Researcher: The target is 16S rRNA (cytidine(1402)-2'-O)-methyltransferase from Alcaligenaceae: MSTALGTNYHIWEQMSEELSRQYWPENTLYVIATPIGNLADMTFRAMYGLQLCDVIACEDTRTSKQLLNFFGVNKPLIAAHQHNEKSAAEEIITLLASGKRVALISDAGAPAISDPGGKLVLLVRQAGFNVVPVPGASAVVTALMASGLTSDERPGFTFVGFIPPKKQARCQFFEQLAA

The starting design is a 68-residue minibinder: DLVELMEDFYERVSEVARRQGRDDSQFVVIVVEPDGRRRPLPAPRRMDLDILRELARFIEELRELLRR

Backbone model:
């Protein structure tokens, strides 16, 4: 049994101490990236931010509870999905106005890139509160990294969105992309 | 053809995700090359090792198709 793990068995404690010296303002929405298919995608910053925030807004509370339990994060959850973004934003704004820190996560990866979350973030900013991104895993960036499609001098890309799940709509969607 | 390639990839990824009891959602990105060519690139929302291998296979198939 060989292991690639180093000899620093206290790395989580050390990172928490380091992060505690950094500025994490109250009255702030933290938009936090989460794993995309491997729990090891969780960043030190994401874990610390989730522990620091008072409430976590998430796309699916059941899915997020499983992730959060694995990392020992026990916080109140608010559902924030595409059909309730406005009411979720209002609840978040109330919390922020009272001095809280609120985290926003999705089921996987960077929130607010594919709805839900984008309108929620806009509303929170329009209400005058800071929104701070906490970087991490992204499916889009991961696919691009390996593709070789960005090798030209000025690569650009456009995020299109979800592929439709029903076959007829999906095939029409692919035909539009191929045009 | 590109439509067939994208549909084949979608179904292969969905099969892997369903065996694992995981979300099979996929995004797509269009990469625009300097010559104006548009290159669609699917991005499965969840990427374990099996999904990453399917993506690598798709990328090779796409590059071969685009050589024509």
């Amino acid at each position: 049994m060989s292991t690639a793990l180093g000899t620093n068995y206290h790395i989580w404690e050390q990172m928490s101490e380091e992060l505690s010296r950094q500025y994490w303002p109250e009255n702030t929405l933290y938009v936090i990236a989460t794993p995309i298919g491997n729990l090891a995608d969780m960043t030190f910053r994401a874990m610390y931010g989730l522990q620091l925030c008072d409430v976590i807004a998430c796309e699916d509370t059941r899915t997020s509870k499983q992730l959060l339990n694995f990392f020992g994060v026990n916080k109140p959850l608010i559902a924030a999905h595409q059909h309730n973004e406005k009411s979720a934003a209002e609840e978040i704004i109330t919390l922020l106005a009272s001095g809280k820190r609120v985290a926003l996560i999705s089921d996987a990866g960077a929130p607010a890139i594919s709805d839900p979350g984008g309108k929620l973030v806009l509303l929170v900013r329009q209400a005058g509160f800071n929104v701070v991104p906490v970087p991490g895993a992204s499916a889009v960036v991961t696919a691009l990294m390996a593709s070789g499609l960005t090798s030209d001098e000025r690569p650009g890309f456009t995020f299109v969105g979800f592929i439709p799940p029903k076959k007829q709509a999906r095939c029409q969607f692919f035909e539009q992309l191929a045009a | 053809d590109l439509v067939e390639l994208m549909e084949d990839f979608y179904e292969r990824v969905s099969e892997v995700a369903r065996r694992q009891g995981r979300d099979d959602s996929q995004f797509v990105v269009i990469v625009v090359e300097p010559d104006g060519r548009r290159r669609p690139l699917p991005a499965p929302r969840r990427m374990d090792l099996d999904i990453l291998r399917e993506l690598a296979r798709f990328i090779e198939e796409l590059r071969e198709l685009l050589r024509r």

Where do they meet?

Modeller: The binder's first strand pairs with the target strand from Thr158 to Phe162. Its first helix lies against target Arg170 and Phe174, while its second strand, the following loop and its second helix cover the target helix around Ala143. All structures and changes in binding here are computed, not measured.

Researcher: Tell me whether Q26P/F27Y/L41F leaves binding better or worse than at the start.

Modeller: Worse, by prediction. Proline has no amide hydrogen, and position 26 loses its backbone hydrogen bond to target Ile163. Tyr27 gives up phenylalanine's contacts with target Ser114, Val140 and Phe159, while Phe41 trades target Leu144 for Leu149. Disturbed strand pairing may be responsible.

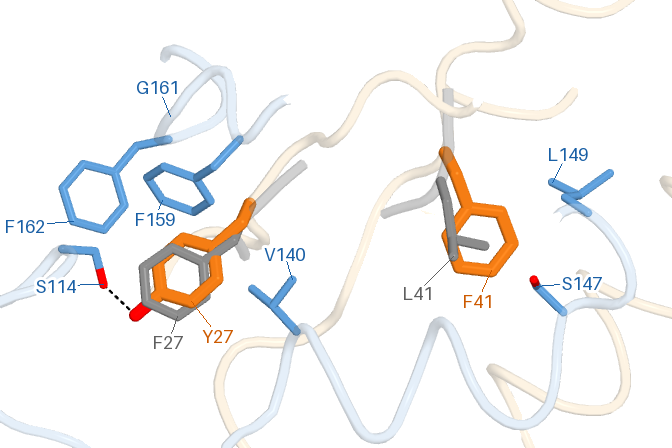
F27Y and L41F near target Val140, Leu149 and Phe162, with old side chains gray, new ones orange and target residues blue. Only one of the repeated predictions is pictured each time, with dashes for its possible hydrogen bonds; the description keeps to bonds found in a majority of the models.

Researcher: Where does V29H/E33M/R46W/D48L land relative to the running best?

Modeller: Below it in predicted binding. His29 takes up backbone bonds to target Val160 and Gly161, originally binder Val28's partners, and Gln26 loses target Ile163, suggesting a slipped strand. Trp46 loses arginine's hydrogen bond to target Asp107.

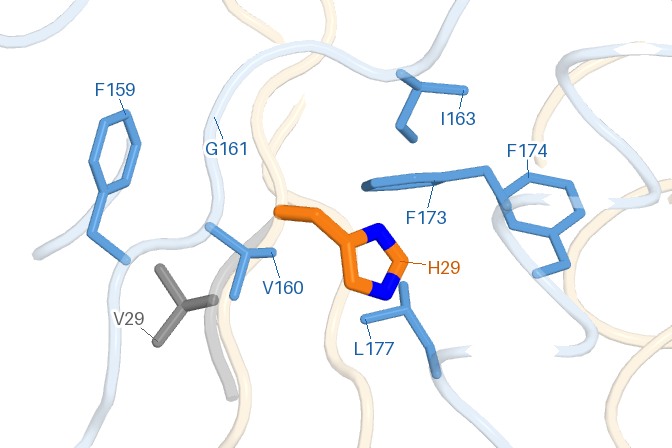
V29H with target Val160, Gly161, Phe173 and Leu177.

Researcher: Is I30V/A43V/R46Y/D48T likely to make the binder stickier?

Modeller: Yes, it is predicted to be stickier and becomes the running best. On the second strand, Val43 reaches beyond target Ala139 to Val140 and Ala143, plausibly filling that nonpolar surface better. In the loop, Tyr46 preserves arginine's contacts and Thr48 settles against target Gly37. Val30 keeps its backbone bond to target Thr158 but loses Leu177. No substitution can be credited alone.

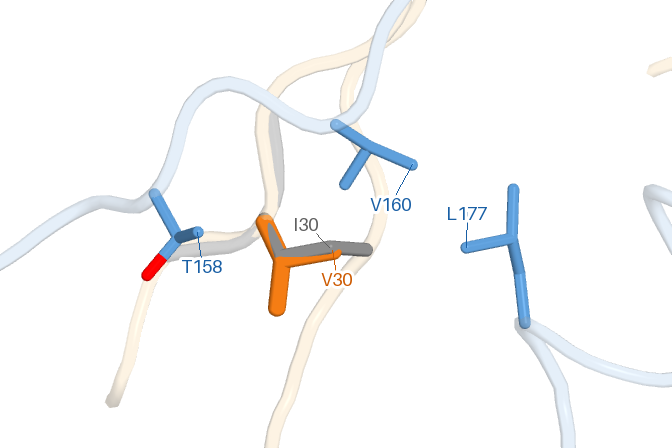
I30V with target Thr158, Val160 and Leu177.

Researcher: Does M6L/E7D/V28A improve binding?

Modeller: Yes, in the prediction, and these substitutions also carry forward. On the first helix, Glu7 has a salt bridge to target Arg170; the shorter Asp7 bridges both Lys167 and Arg170 and touches Cys171, which may suit this basic patch better. Leu6 still meets target Phe174. Ala28 sheds some side-chain contact but preserves the strand pairing.

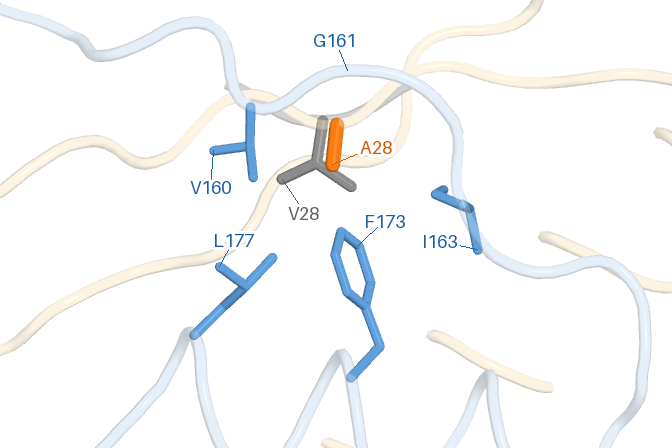
V28A with target Val160, Gly161, Ile163 and Phe173.

Researcher: Would V32E/R57E/E61R be preferred over the running best?

Modeller: No; neither is predicted to bind better. Glu32 forms a salt bridge with target Arg154, which valine only grazes, without evident benefit. Positions 57 and 61, on the binder's second helix, make no lasting target contact before or after.

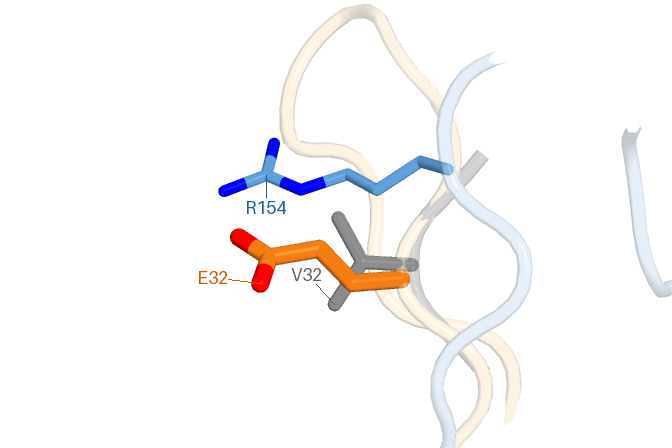
V32E with target Arg154.

Researcher: If Q20D/V32E/R45Q were made, would binding suffer?

Modeller: No, it is expected to hold steady, leaving the running best in place. Gln45 loses the loop's salt bridge to target Glu59 while Glu32 gains one to Arg154. These may cancel, or both may matter little. Position 20 stays off the interface.

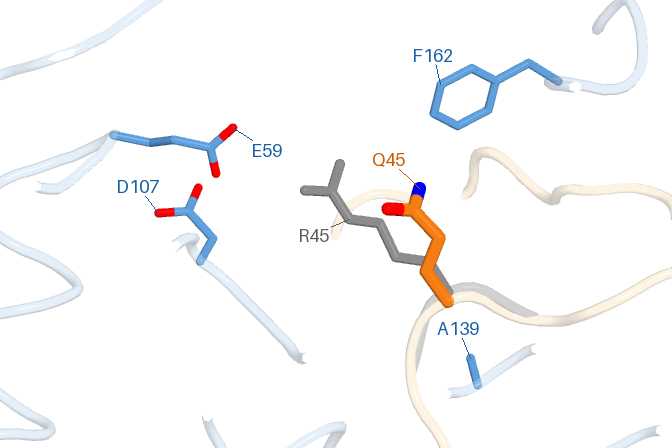
R45Q with target Glu59, Ala139 and Phe162.

Researcher: Tell me whether D7M/E11Y/F27Y/P40D leaves binding better or worse.

Modeller: Far worse, as modelled. Met7 and Tyr11 remove the first helix's salt bridges to target Lys167 and Arg170; methionine still lies against them but cannot complement their charge. Tyr27 loses target Ser114 and Asp40 loses Ala178, so the damage may have several sources.

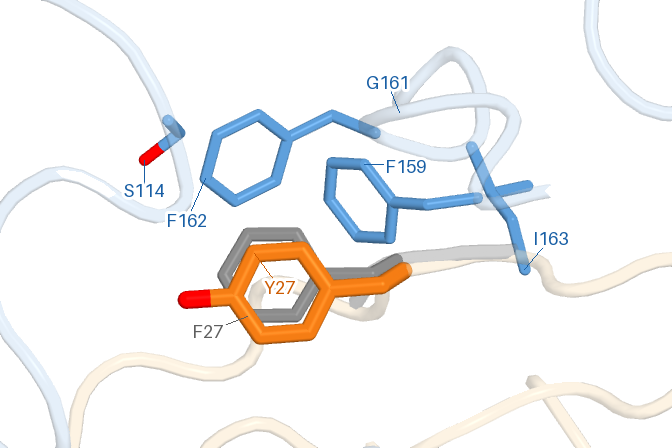
F27Y with target Ser114, Phe159 and Phe162.

Researcher: Where does Q26V/V32E/R63H land?

Modeller: On par in predicted binding, so it is not kept. Val26 retains the bond to target Ile163, which needs only backbone atoms. His63 gains a hydrogen bond to target Ser147, and Glu32 forms no salt bridge this time.

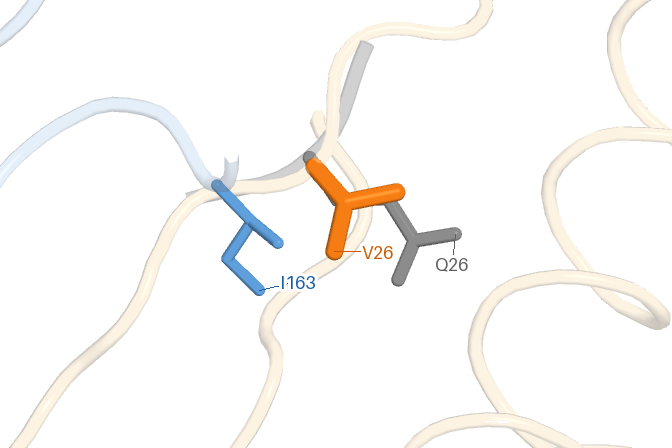
Q26V with target Ile163.

Researcher: Is V31F/R38E/M47F/I59R likely to make the binder stickier?

Modeller: No, it is predicted to be less sticky. Glu38 loses arginine's hydrogen bonds to the target backbone at Leu177 and Ala179. Arg59 brings charge to a formerly nonpolar position and loses target Ala146. Phe31 and Phe47 keep their predecessors' contacts, making them less obvious causes.

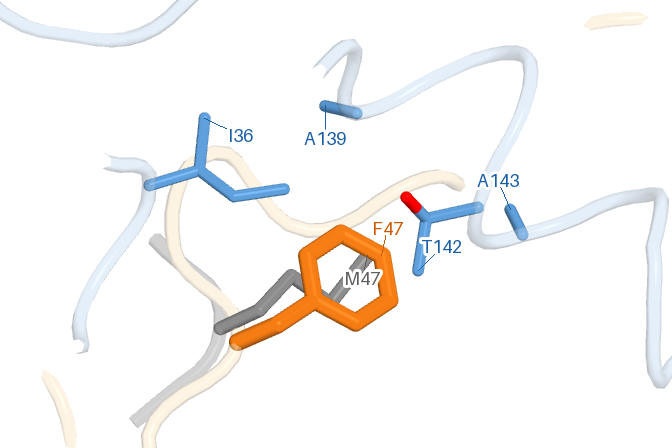
M47F with target Ile36, Ala139, Thr142 and Ala143.

Researcher: Does F27Y/E33I/R38E improve binding?

Modeller: No, it makes predicted binding far worse. Tyr27 leaves phenylalanine's site around target Phe159 and Phe162 for a backbone bond with Ile163, and Glu38 loses hold of the target altogether. Position 33 remains peripheral.

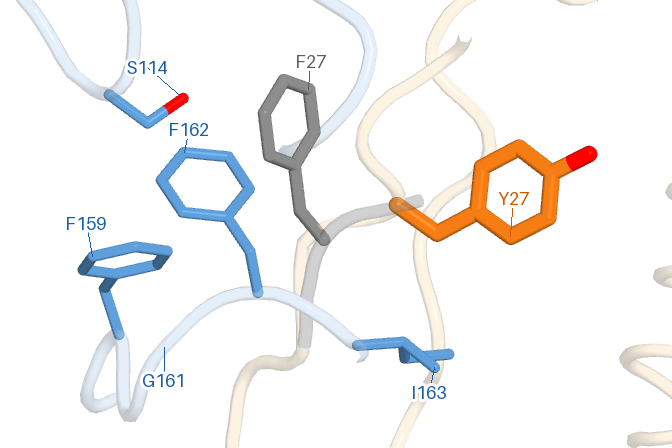
F27Y with target Phe159, Phe162 and Ile163.

Researcher: Would Q26K/F27V/P34Y be preferred?

Modeller: No; computed binding is about equal. Val27 takes over Gln26's backbone bond to target Ile163, Lys26 rests on target Phe162, and position 34 moves from target Glu153 to Asp152. Losing Phe27's contacts is therefore tolerable here, so that loss alone does not explain the tyrosine variants.

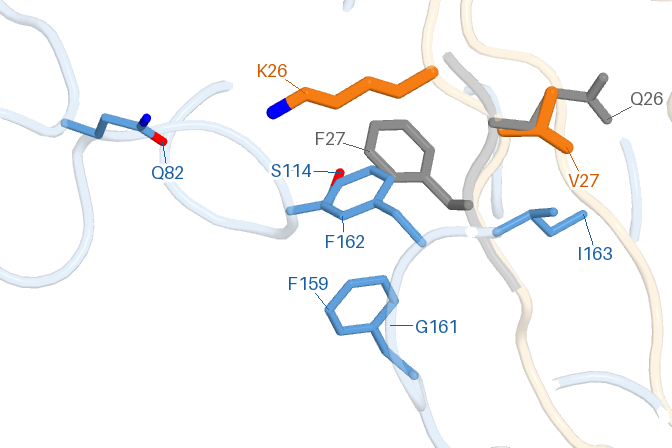
F27V and Q26K with target Phe159, Phe162 and Ile163.

Researcher: Would binding suffer with V32E/R38F/R45N?

Modeller: Yes, it is predicted to suffer. Phe38's side chain cannot donate arginine's hydrogen bonds to the target backbone, and Asn45 loses the salt bridge to target Glu59. Glu32's bridge to target Arg154 apparently does not compensate. Since similar changes at 32 and 45 are neutral in Q20D/V32E/R45Q, suspicion falls on position 38.

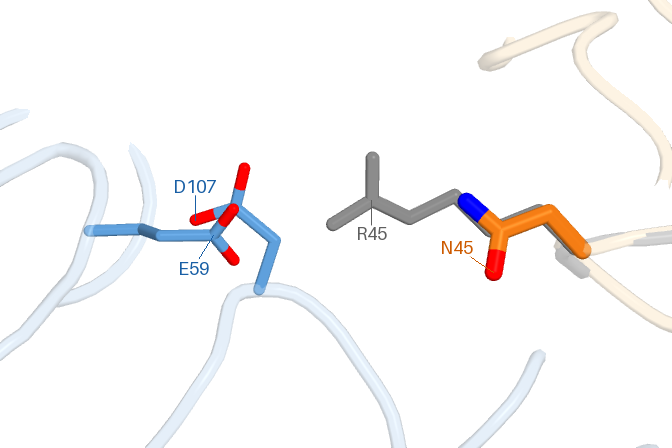
R45N with target Glu59 and Asp107.

Researcher: Tell me whether Q26L/R38W/T48L leaves binding better or worse.

Modeller: Far worse, by prediction. Leu26 keeps the bond to target Ile163 and Leu48 stays on Gly37, but Trp38 only brushes target Leu177 and Ala178. Bulk seems a poor replacement for arginine's flexible reach to backbone carbonyls.

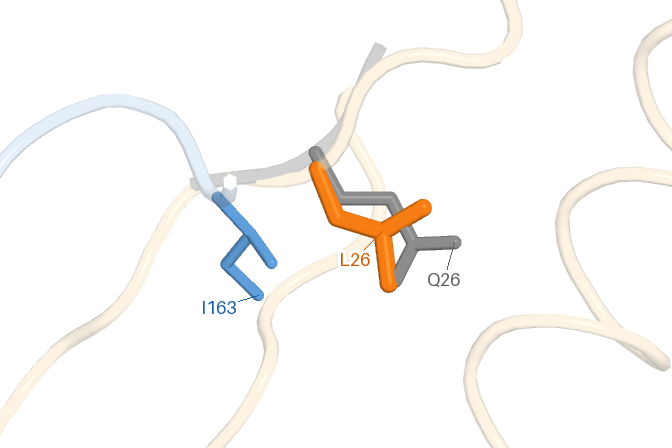
Q26L with target Ile163.

Researcher: Where does V3G/D7G/E11R land?

Modeller: Below the running best in modelled binding. Gly3 loses target Cys171, Phe174 and Glu175, Gly7 loses its salt bridges, and Arg11 puts positive charge beside target Arg170 where glutamate attracts it. The glycines may also loosen the binder's helix.

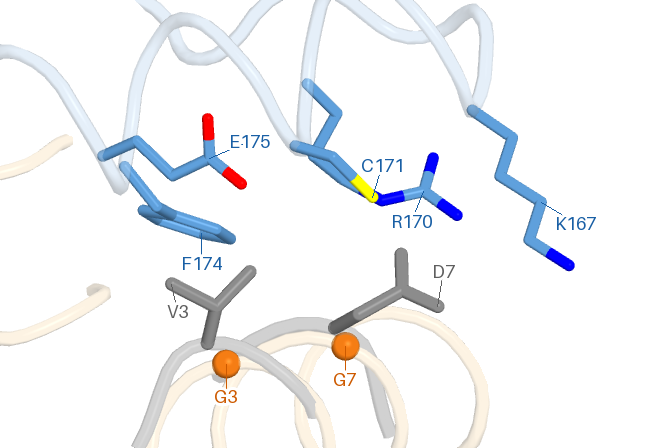
D7G and V3G with target Lys167, Arg170 and Phe174.

Researcher: Is R38Y/V43P/I59V likely to be stickier?

Modeller: No, it is predicted to be far less sticky. Tyr38 loses all of arginine's target contacts, and the smaller Val59 no longer reaches target Ala146. Pro43 keeps valine's contacts, though proline may strain the strand.

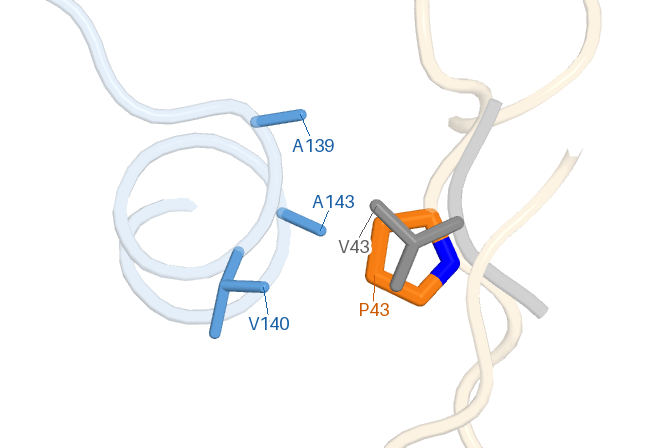
V43P with target Ala139, Val140 and Ala143.

Researcher: Does Y10P/V30H/Y46F improve binding?

Modeller: No, computed binding is far worse. Pro10 loses target Ile163 and probably disrupts the first helix. The more polar His30 loses target Val160 and hydrogen-bonds to Leu177, while binder Arg38 loses its own bond there. Phe46 stays against target Ala108.

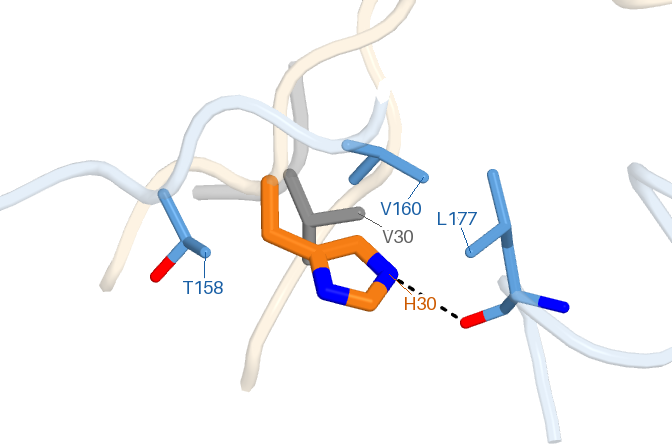
V30H with target Thr158, Val160 and Leu177.

Researcher: Would V31R/P42V/Y46H be preferred?

Modeller: No; predicted binding is about the same. Arg31 adds a hydrogen bond to target Leu149's backbone, and Val42 meets target Ile163 and Phe174. His46 loosens from target Ala108, and binder Leu41 and Ile59 lose some contact, perhaps offsetting those gains.

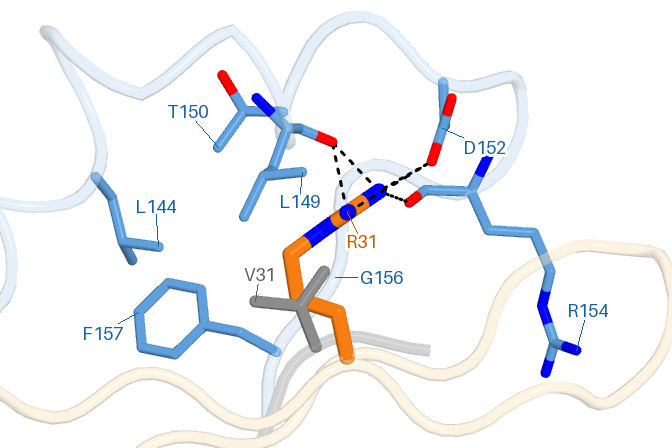
V31R with target Leu144, Leu149 and Phe157.

Researcher: If L6M/Y10I/V32D/L66F were made, would binding suffer?

Modeller: Yes, it is expected to. Met6 keeps target Phe174, Ile10 gains it, Asp32 adds a backbone bond to target Gly156, and Phe66 stays marginal, none of which explains the decline. The first helix may shift, since binder Val3 loses target Phe174 and Glu175, and Asp7 loses Cys171.

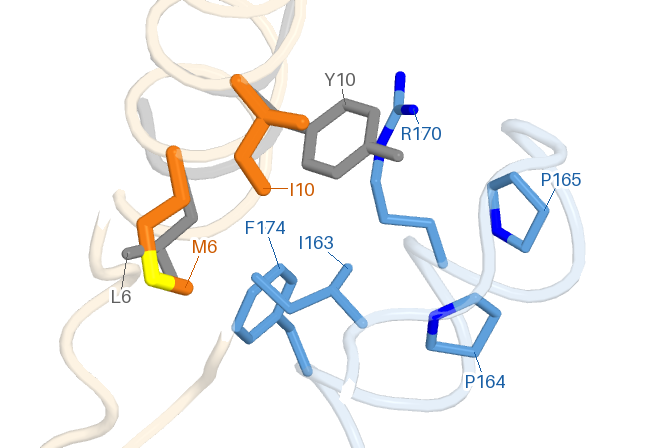
Y10I and L6M with target Ile163, Arg170 and Phe174.

Researcher: Which design is best overall?

Modeller: The one combining I30V/A43V/R46Y/D48T with M6L/E7D/V28A. It has a confidently modelled interface and is predicted to bind better than the start: DLVELLDDFYERVSEVARRQGRDDSQFAVVVVEPDGRRRPLPVPRYMTLDILRELARFIEELRELLRR

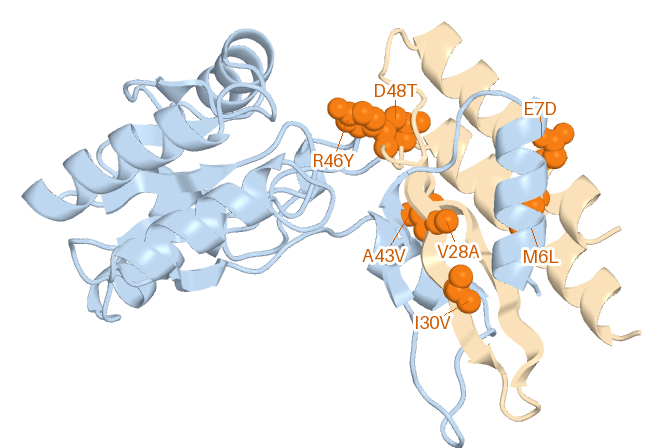
The final complex, with the target pale blue, the binder pale orange and side chains that differ from the start as orange spheres.

Researcher: What does this target want from a binder?

Modeller: The predictions favor a strand at binder positions 26 to 30 paired with the target backbone, with compact nonpolar side chains at 28 and 30. They favor acids at 7 and 11 facing target Lys167 and Arg170, hydrophobic residues at 3 and 6 against Phe174, and nonpolar side chains at 41, 43, 47 and 59 along the target helix around Ala143. Binder Arg38 appears worth keeping for its hydrogen bonds, as every variant replacing it fares worse.

They disfavor tyrosine at 27, histidine at 29 or 30, proline at 26, and glycine or proline in the first helix, while a salt bridge from 32 brings no evident gain. Because substitutions always come in groups, each preference remains an inference.